Designing a nanobody against a bacterial DUF4180 protein

The surface we are looking at belongs to a bacterial DUF4180 domain-containing protein. Our binder, a nanobody, covers a patch of helices and neighbouring loops, where aromatic side chains lie beside charged ones. All the structures and effects here come from computational prediction, and real binding may differ.

Here is the target: MDRFDEIAGETVLFAAADGSPIAGPTDVADLIGEAFSREARTIVLPVARLDPRFLVLSSRIAGEVIQKFTNYGFRVVILGDVSTAAAGSEPLQAFIRESNRGEGLWFLDDEAGLRARLER

And here is the starting nanobody: QVQLVETGGGLVQAGGSLRLSCVASGGTLFIVFMGWFRQAPGKERDFVAGIAANGVDPYYQDSVKGRFTISRDNAKNTVYLQMNSLKPEDTAVYYCKAIVLNIRVPFERYSVWGRGTLVTVSS

The two are predicted to dock like this:
Amino acid sequence: MDRFDEIAGETVLFAAADGSPIAGPTDVADLIGEAFSREARTIVLPVARLDPRFLVLSSRIAGEVIQKFTNYGFRVVILGDVSTAAAGSEPLQAFIRESNRGEGLWFLDDEAGLRARLER
Amino acid sequence: QVQLVETGGGLVQAGGSLRLSCVASGGTLFIVFMGWFRQAPGKERDFVAGIAANGVDPYYQDSVKGRFTISRDNAKNTVYLQMNSLKPEDTAVYYCKAIVLNIRVPFERYSVWGRGTLVTVSS
């Protein structure tokens, strides 16, 4: 079940880990509606919720999904262990590094890291 | 600045229909979402329906799915809520809301609310 939490003065939507896989922009419409309904600014996607091809950059799934969120001004957080996918893909490693330098997309290991990042 | 004006509220018998309109004016280019919330007497304001500015991805509270339809006319900067099969529990003041991007600060956005329009559903 999706969860909301207040962190550093903002509402954060945590998508449930055990839902339908996110494989394209149409799969996140309900999350966007939920975020709108509760005025969440940041949407957290656990790695377990992602289609297996999501982190394969040539699939374009991540790019299209993330673009939909950022078009509406949401911050997206990919939460969990992506080290196996990253180890096999220098483009993904670079994408993660560059994303983490900005404000719109973060790859973080766990909720404690997210809390620390939002509080700084 | 963005301003929202709701119309279309009124008194209707249970089972009836109403169509609410919300017209946006001002800096409407940066509106990314519009939608409806409602507040019944003594209750918190509650989400009803919302739609992205591009007219796709409508989202509905479960209690109104199948009965209410949200739509957008971009040429008129207007969002509509078609309310069918109305029930007494739908009685509330209905507020239009817009989310507007702040172009001067990346990933900042703000909400704008209308004044509300009263919908009364009698049994």

Numbering runs sequentially along each chain, not by an antibody scheme. At the outset, the nanobody's three binding loops, CDR1, CDR2 and CDR3, all touch the target, as does its framework. Every replacement is in the binder, and each trial modifies the best design so far, the incumbent, and is compared with it.

1. We begin with A52L in CDR2 and L101V in CDR3. The alanine rests on target Y72, and the leucine only grazes target N71, Y72 and G73. With these replacements, affinity will probably increase, and we have a new incumbent. Binder L52 now reaches target I32 and F36 as well as Y72, while V101 remains peripheral. Added hydrophobic contact at 52 is the likelier explanation, though the two changes are not separated.

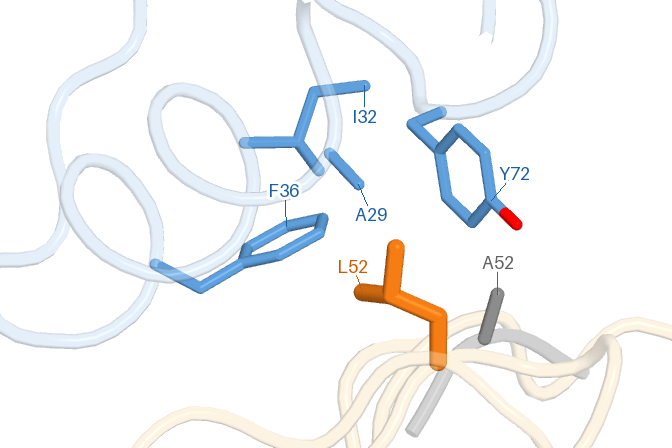
A52L beside target A29, I32, F36 and Y72, with the old side chain gray, the new one orange and target residues blue. Only one of the repeated predictions is pictured each time, with dashes for its possible hydrogen bonds; the discussion ignores those that don't recur across predictions.

2. Next come F33Y in CDR1, Y59L in CDR2 and R109Q in CDR3. Binder F33 touches target F36, and Y59 lies over target G33, E34 and S37. Binder R109 contacts target F36, R41 and F74 and hydrogen-bonds to the backbone of A40 and Y72. The predicted effect on binding is strongly negative. The model cannot place this binder reliably, and with three contact residues changed, we cannot single one out.

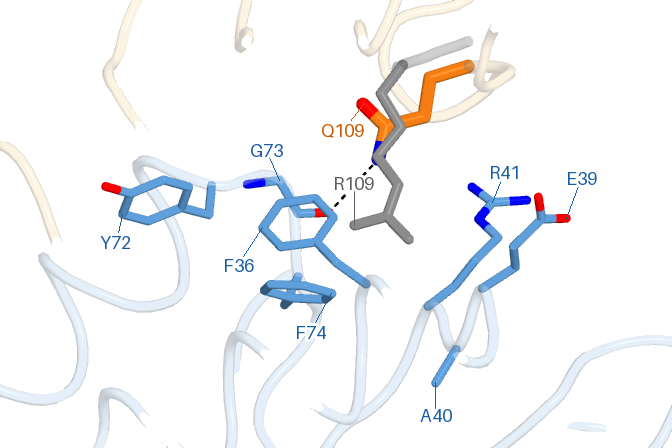
R109Q beside target F36, A40, R41, Y72 and F74.

3. Take F33R, E108M and R109I, which remove the same phenylalanine and arginine, plus a CDR3 glutamate that brushes target R41. When it comes to this trio, modelled binding gets much worse. Again there is no dependable pose. Putting a charge against target F36 could be costly, as could giving position 109 a side chain unable to hydrogen-bond.

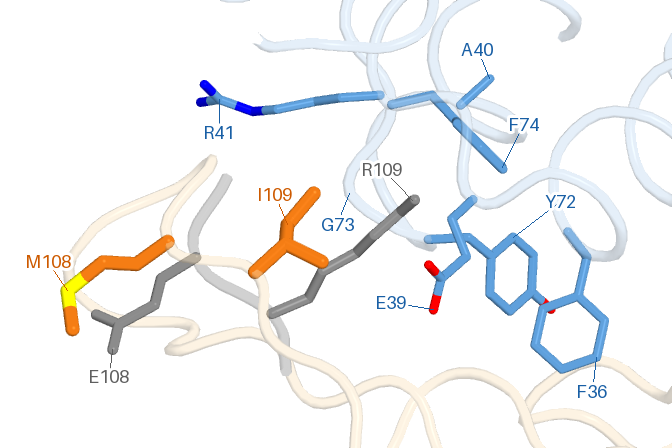
R109I and E108M near target F36, E39, A40, R41 and F74.

4. Now consider L52F and F107W. Binder L52 touches target I32, F36 and Y72, while F107, in CDR3, lies against target E103 and G104 and makes a backbone hydrogen bond to R41. The resulting complex is likely looser than the incumbent's. Binder F52 keeps the same partners, and W107 adds target T70 but lacks that hydrogen bond. Perhaps one of the larger rings fits awkwardly.

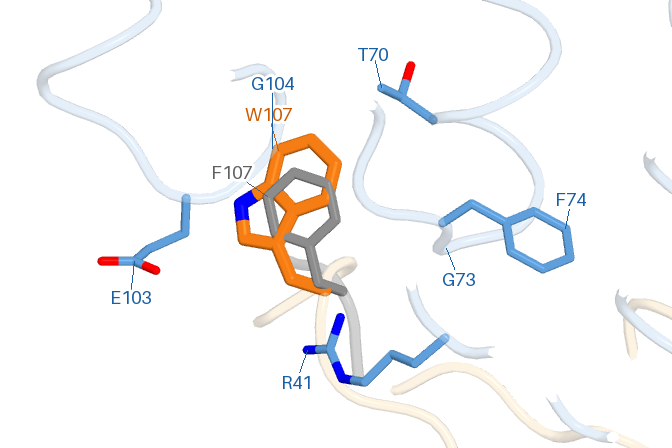
F107W beside target R41, T70, E103 and G104.

5. We pair V32L, at a CDR1 valine resting on target Y72, with Y59L, at the tyrosine covering target G33, E34 and S37. With this pair, affinity will probably fall sharply. No convincing complex emerges. Y59L also appears in trial 2, so I suspect that leucine cannot stand in for a flat ring against this helix, but it is never tested alone.

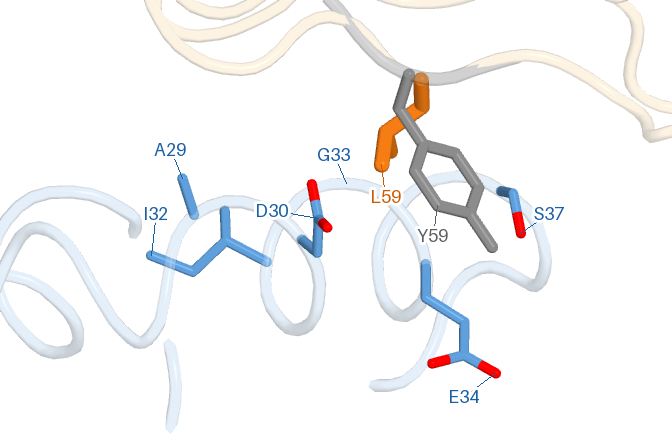
Y59L, laid onto the earlier design's pose, beside target A29, G33, E34 and S37.

6. R109K stands alone, replacing the arginine that contacts target F36, R41 and F74 and bonds to the backbone of A40 and Y72. Its computed effect on binding is negative. The lysine touches target F36 and G73 and bonds to the G73 backbone instead. Since the charge is unchanged, arginine's advantage probably lies in its broad, flat tip, which can donate hydrogen bonds in several directions.

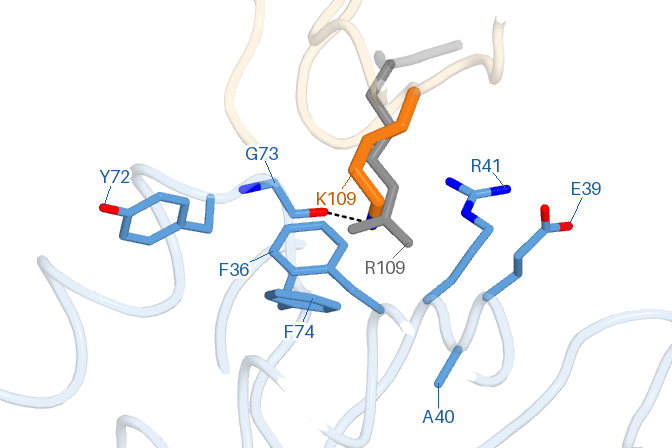
R109K beside target F36, A40, R41, Y72, G73 and F74.

7. S111R changes a CDR3 serine that just reaches target E39. Here, predicted binding gets worse. Yet the arginine forms a salt bridge with E39, so the contacts do not explain the loss. One possibility is that another positive charge is unwelcome near target R41 and binder R109.

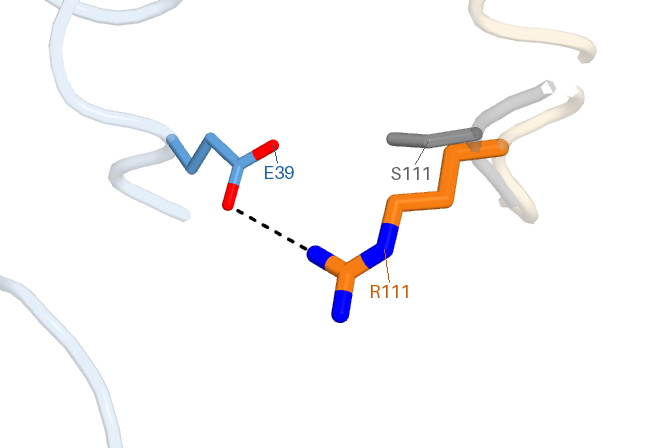
S111R beside target E39.

8. We turn to F33I, where the binder's ring touches target F36. The complex bearing this replacement is likely tighter, and it becomes the incumbent. The isoleucine contacts target F36, Y72 and F74. Binder F37, F47 and K97 also settle against target F36, while L52 and R109 leave it. A compact, branched side chain seems to let the surfaces nest better around this aromatic cluster.

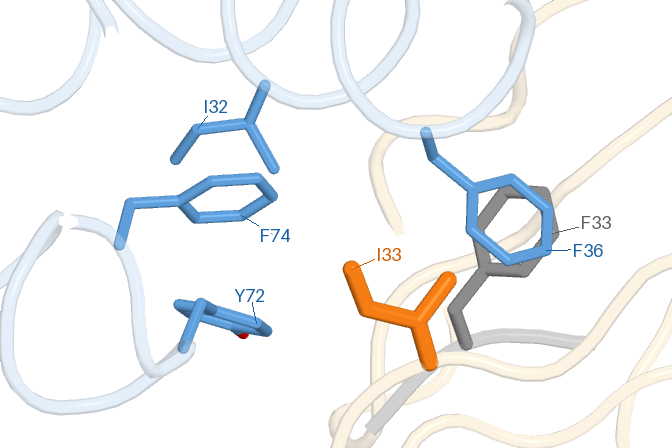
F33I among target I32, F36, Y72 and F74.

9. Now we have V32M, Y59H and K97H. The valine touches target Y72, and the tyrosine covers target G33, E34 and S37. The lysine, in CDR3, lies on target F36 and forms a salt bridge with E39. With all three replaced, affinity will probably stay put, so the incumbent remains. Binder M32 adds target N71, H59 keeps only G33, and H97 keeps F36 without the salt bridge, while binder W113 meets target E39. Gains and losses may be cancelling.

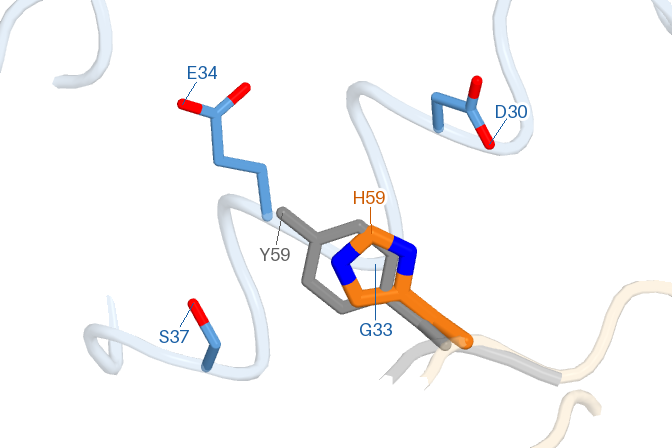
Y59H beside target D30, G33, E34 and S37.

10. This trial combines N54D and G55T in CDR2 with F107L and S111D in CDR3. Binder N54 skims target Y72, F107 touches target F74, R75, E103 and G104, and neither G55 nor S111 has a steady partner. The predicted effect on binding is positive, and all four are carried forward. Binder D111 forms a salt bridge with target R41, and D54 takes over from D57 in pairing with target K68. Binder L107 keeps target E103 and G104, and T55 stays clear. Charge pairing is a plausible reason, but this trial cannot divide the credit.

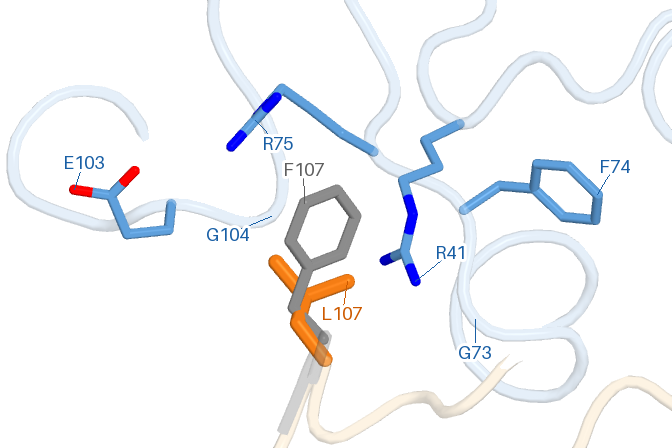
F107L beside target R41, F74, R75, E103 and G104.

11. D111G removes the aspartate paired with target R41. When it comes to this single change, modelled binding gets far worse. The glycine has no lasting contact, binder R109 stops leaning on target R41, and binder W113 leaves target E39. I infer that the aspartate anchors this region, perhaps by offsetting the repulsion between the two arginines. Glycine's flexibility may add to the damage.

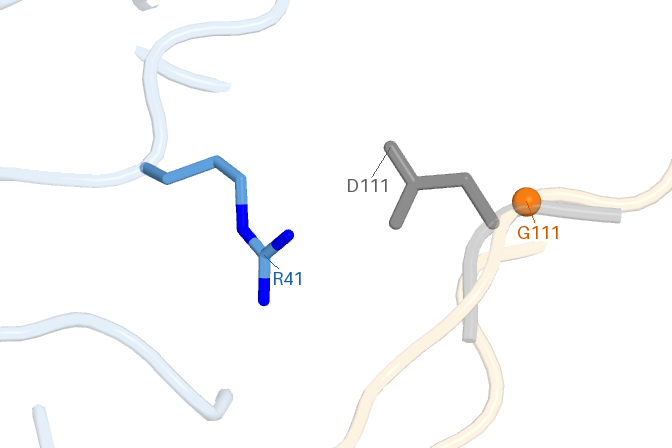
D111G beside target R41.

12. Consider D57N and P58T in CDR2 with I103P in CDR3, all at positions currently without steady target contact. The complex with these replacements is likely tighter, giving us a new incumbent. The contacts offer little explanation: binder N57 just brushes target A29, the other two stay away, and R109 even loses target F74. A change in loop shape or stiffness is possible.

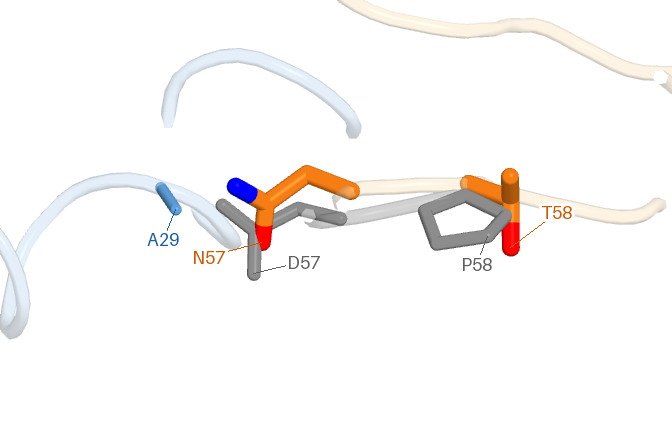
D57N and P58T near target A29.

13. E108N replaces a CDR3 glutamate that now has no regular partner on the target. In the event of this change, affinity will probably stay about where it is, and we keep the incumbent. The asparagine finds no partner either, suggesting that this charge matters little.

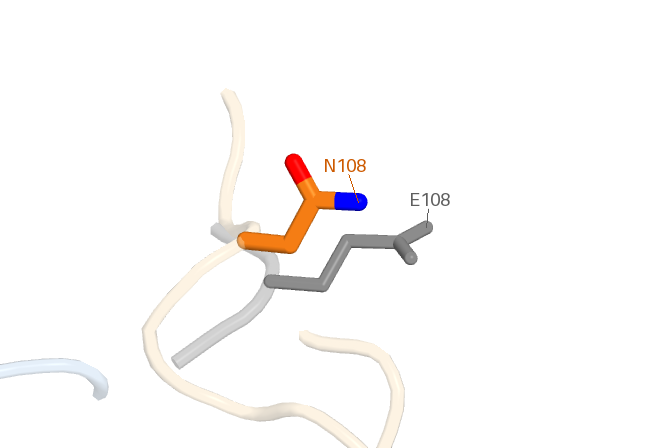
E108N, with no target residue close enough to be drawn.

14. Next are I33L, G35F, K97F and L107R. Binder I33 sits among target F36, Y72 and F74, and G35, also in CDR1, grazes target F36. Binder K97 contacts target F36 and E39, and L107 touches target E103 and G104. The computed effect on binding is severely negative. The model finds no trustworthy arrangement. Two new rings may crowd target F36, although any of the four changes could contribute.

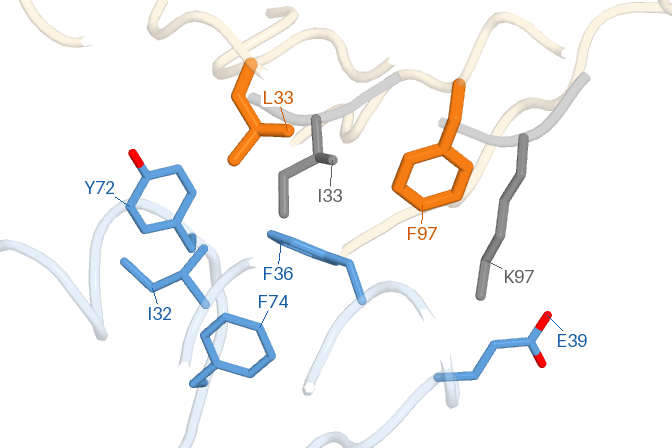
I33L and K97F near target I32, F36, E39, Y72 and F74.

15. Y110S shrinks a CDR3 tyrosine that makes no consistent contact with the target. In this case, predicted binding stays roughly where it was, and the incumbent stands. The serine is also out of contact, so the ring appears dispensable for binding, even next to binder R109 and D111.

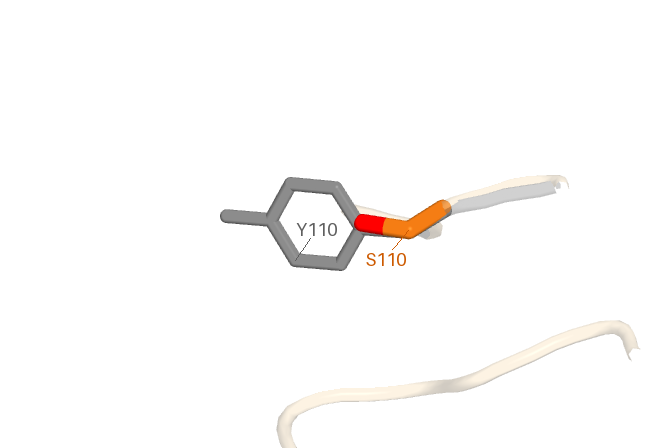
Y110S, with no target residue near enough to be shown.

16. We try V32A, G50F and K97A together. The valine rests on target Y72, the CDR2 glycine grazes target F36, and the lysine contacts target F36 and E39. This complex is likely much looser than the incumbent's. Binder A32 still touches target Y72, but A97 loses the salt bridge and hardly reaches F36. Binder F50 presses on target G33 and F36, while binder F47 loses F36. Since trial 9 tolerates losing that salt bridge, I suspect disrupted packing around F36.

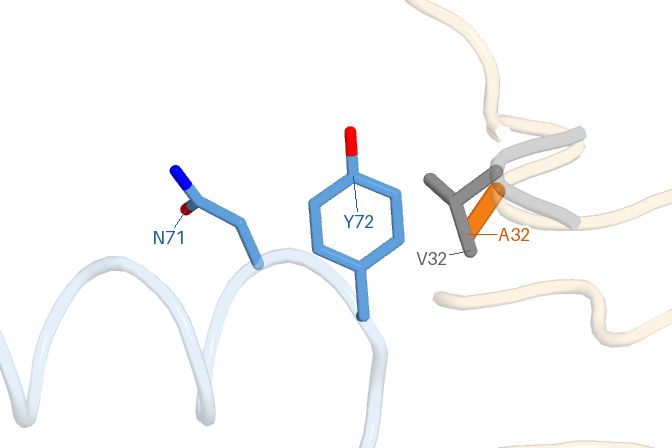
V32A beside target N71 and Y72.

17. F30I changes a CDR1 residue with no steady target contact, and A53L changes a CDR2 residue at the fringe of target Y72. With these two, affinity will probably be little changed, so neither is kept. Neither new side chain engages the target. Binder D54 gains a hydrogen bond to target Y72, with no apparent net benefit.

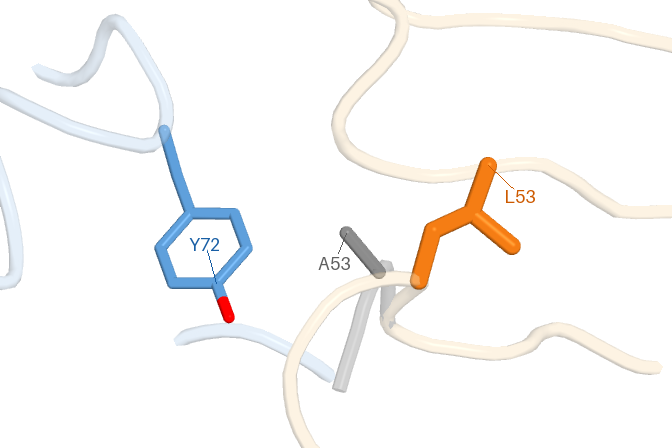
A53L near target Y72.

18. We revisit R109K in the current incumbent, where the arginine lies against target R41 and G73 and hydrogen-bonds to the G73 backbone. The predicted effect on binding is negative. The lysine keeps both neighbours but loses the hydrogen bond. Binder W113 also leaves target E39, and binder D111 comes close to that like charge. As in trial 6, lysine seems unable to reproduce arginine's backbone bonding.

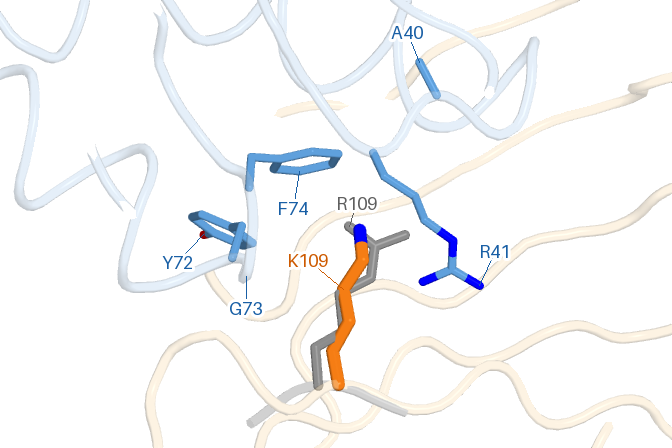
R109K beside target A40, R41, Y72, G73 and F74.

The overall best is therefore the design from trial 12, carrying F33I, A52L, N54D, G55T, D57N, P58T, L101V, I103P, F107L and S111D. It is predicted to bind far better than the starting nanobody, and its interface is modelled with confidence.

Its sequence is: QVQLVETGGGLVQAGGSLRLSCVASGGTLFIVIMGWFRQAPGKERDFVAGILADTVNTYYQDSVKGRFTISRDNAKNTVYLQMNSLKPEDTAVYYCKAIVVNPRVPLERYDVWGRGTLVTVSS

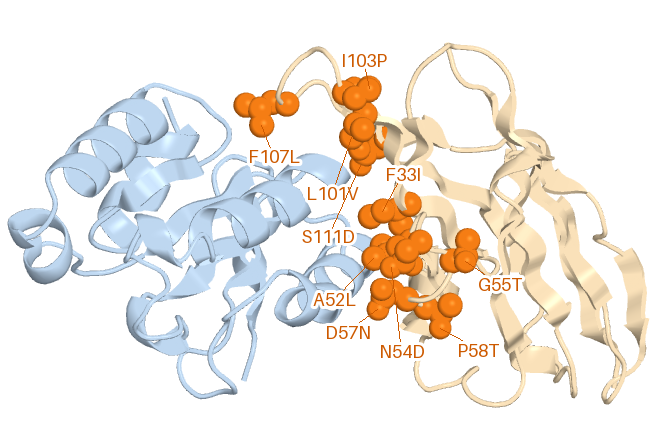
The whole final complex, with the target pale blue, the binder pale orange and the side chains that differ from the start as orange spheres.

So what does this target want? The predictions favor close hydrophobic packing around its F36, Y72 and F74. Binder I33 touches all three and does better than phenylalanine. Binder F37, F47, K97 and I99 surround target F36, while V32 and L52 cover target Y72. At the edges, the favored design lays binder Y59 over target A29 and G33, with a hydrogen bond to the A29 backbone, and sets L107 against target E103 and G104.

On the charged side, the predictions favor aspartate at binder 111, paired with target R41, and arginine at 109, bonded to the target's backbone. Target E39 meets binder K97, F37 and W113, though its salt bridge with K97 looks negotiable. Binder positions 30, 53, 108 and 110 tolerate the replacements tried.

The clearest things to avoid, in these predictions, are lysine at binder 109 and glycine or arginine at 111. On weaker evidence, because they come only in combinations, be wary of leucine at 59, larger rings at 52 and 107, and bulky side chains in place of the binder's glycines at 35 and 50, next to target F36.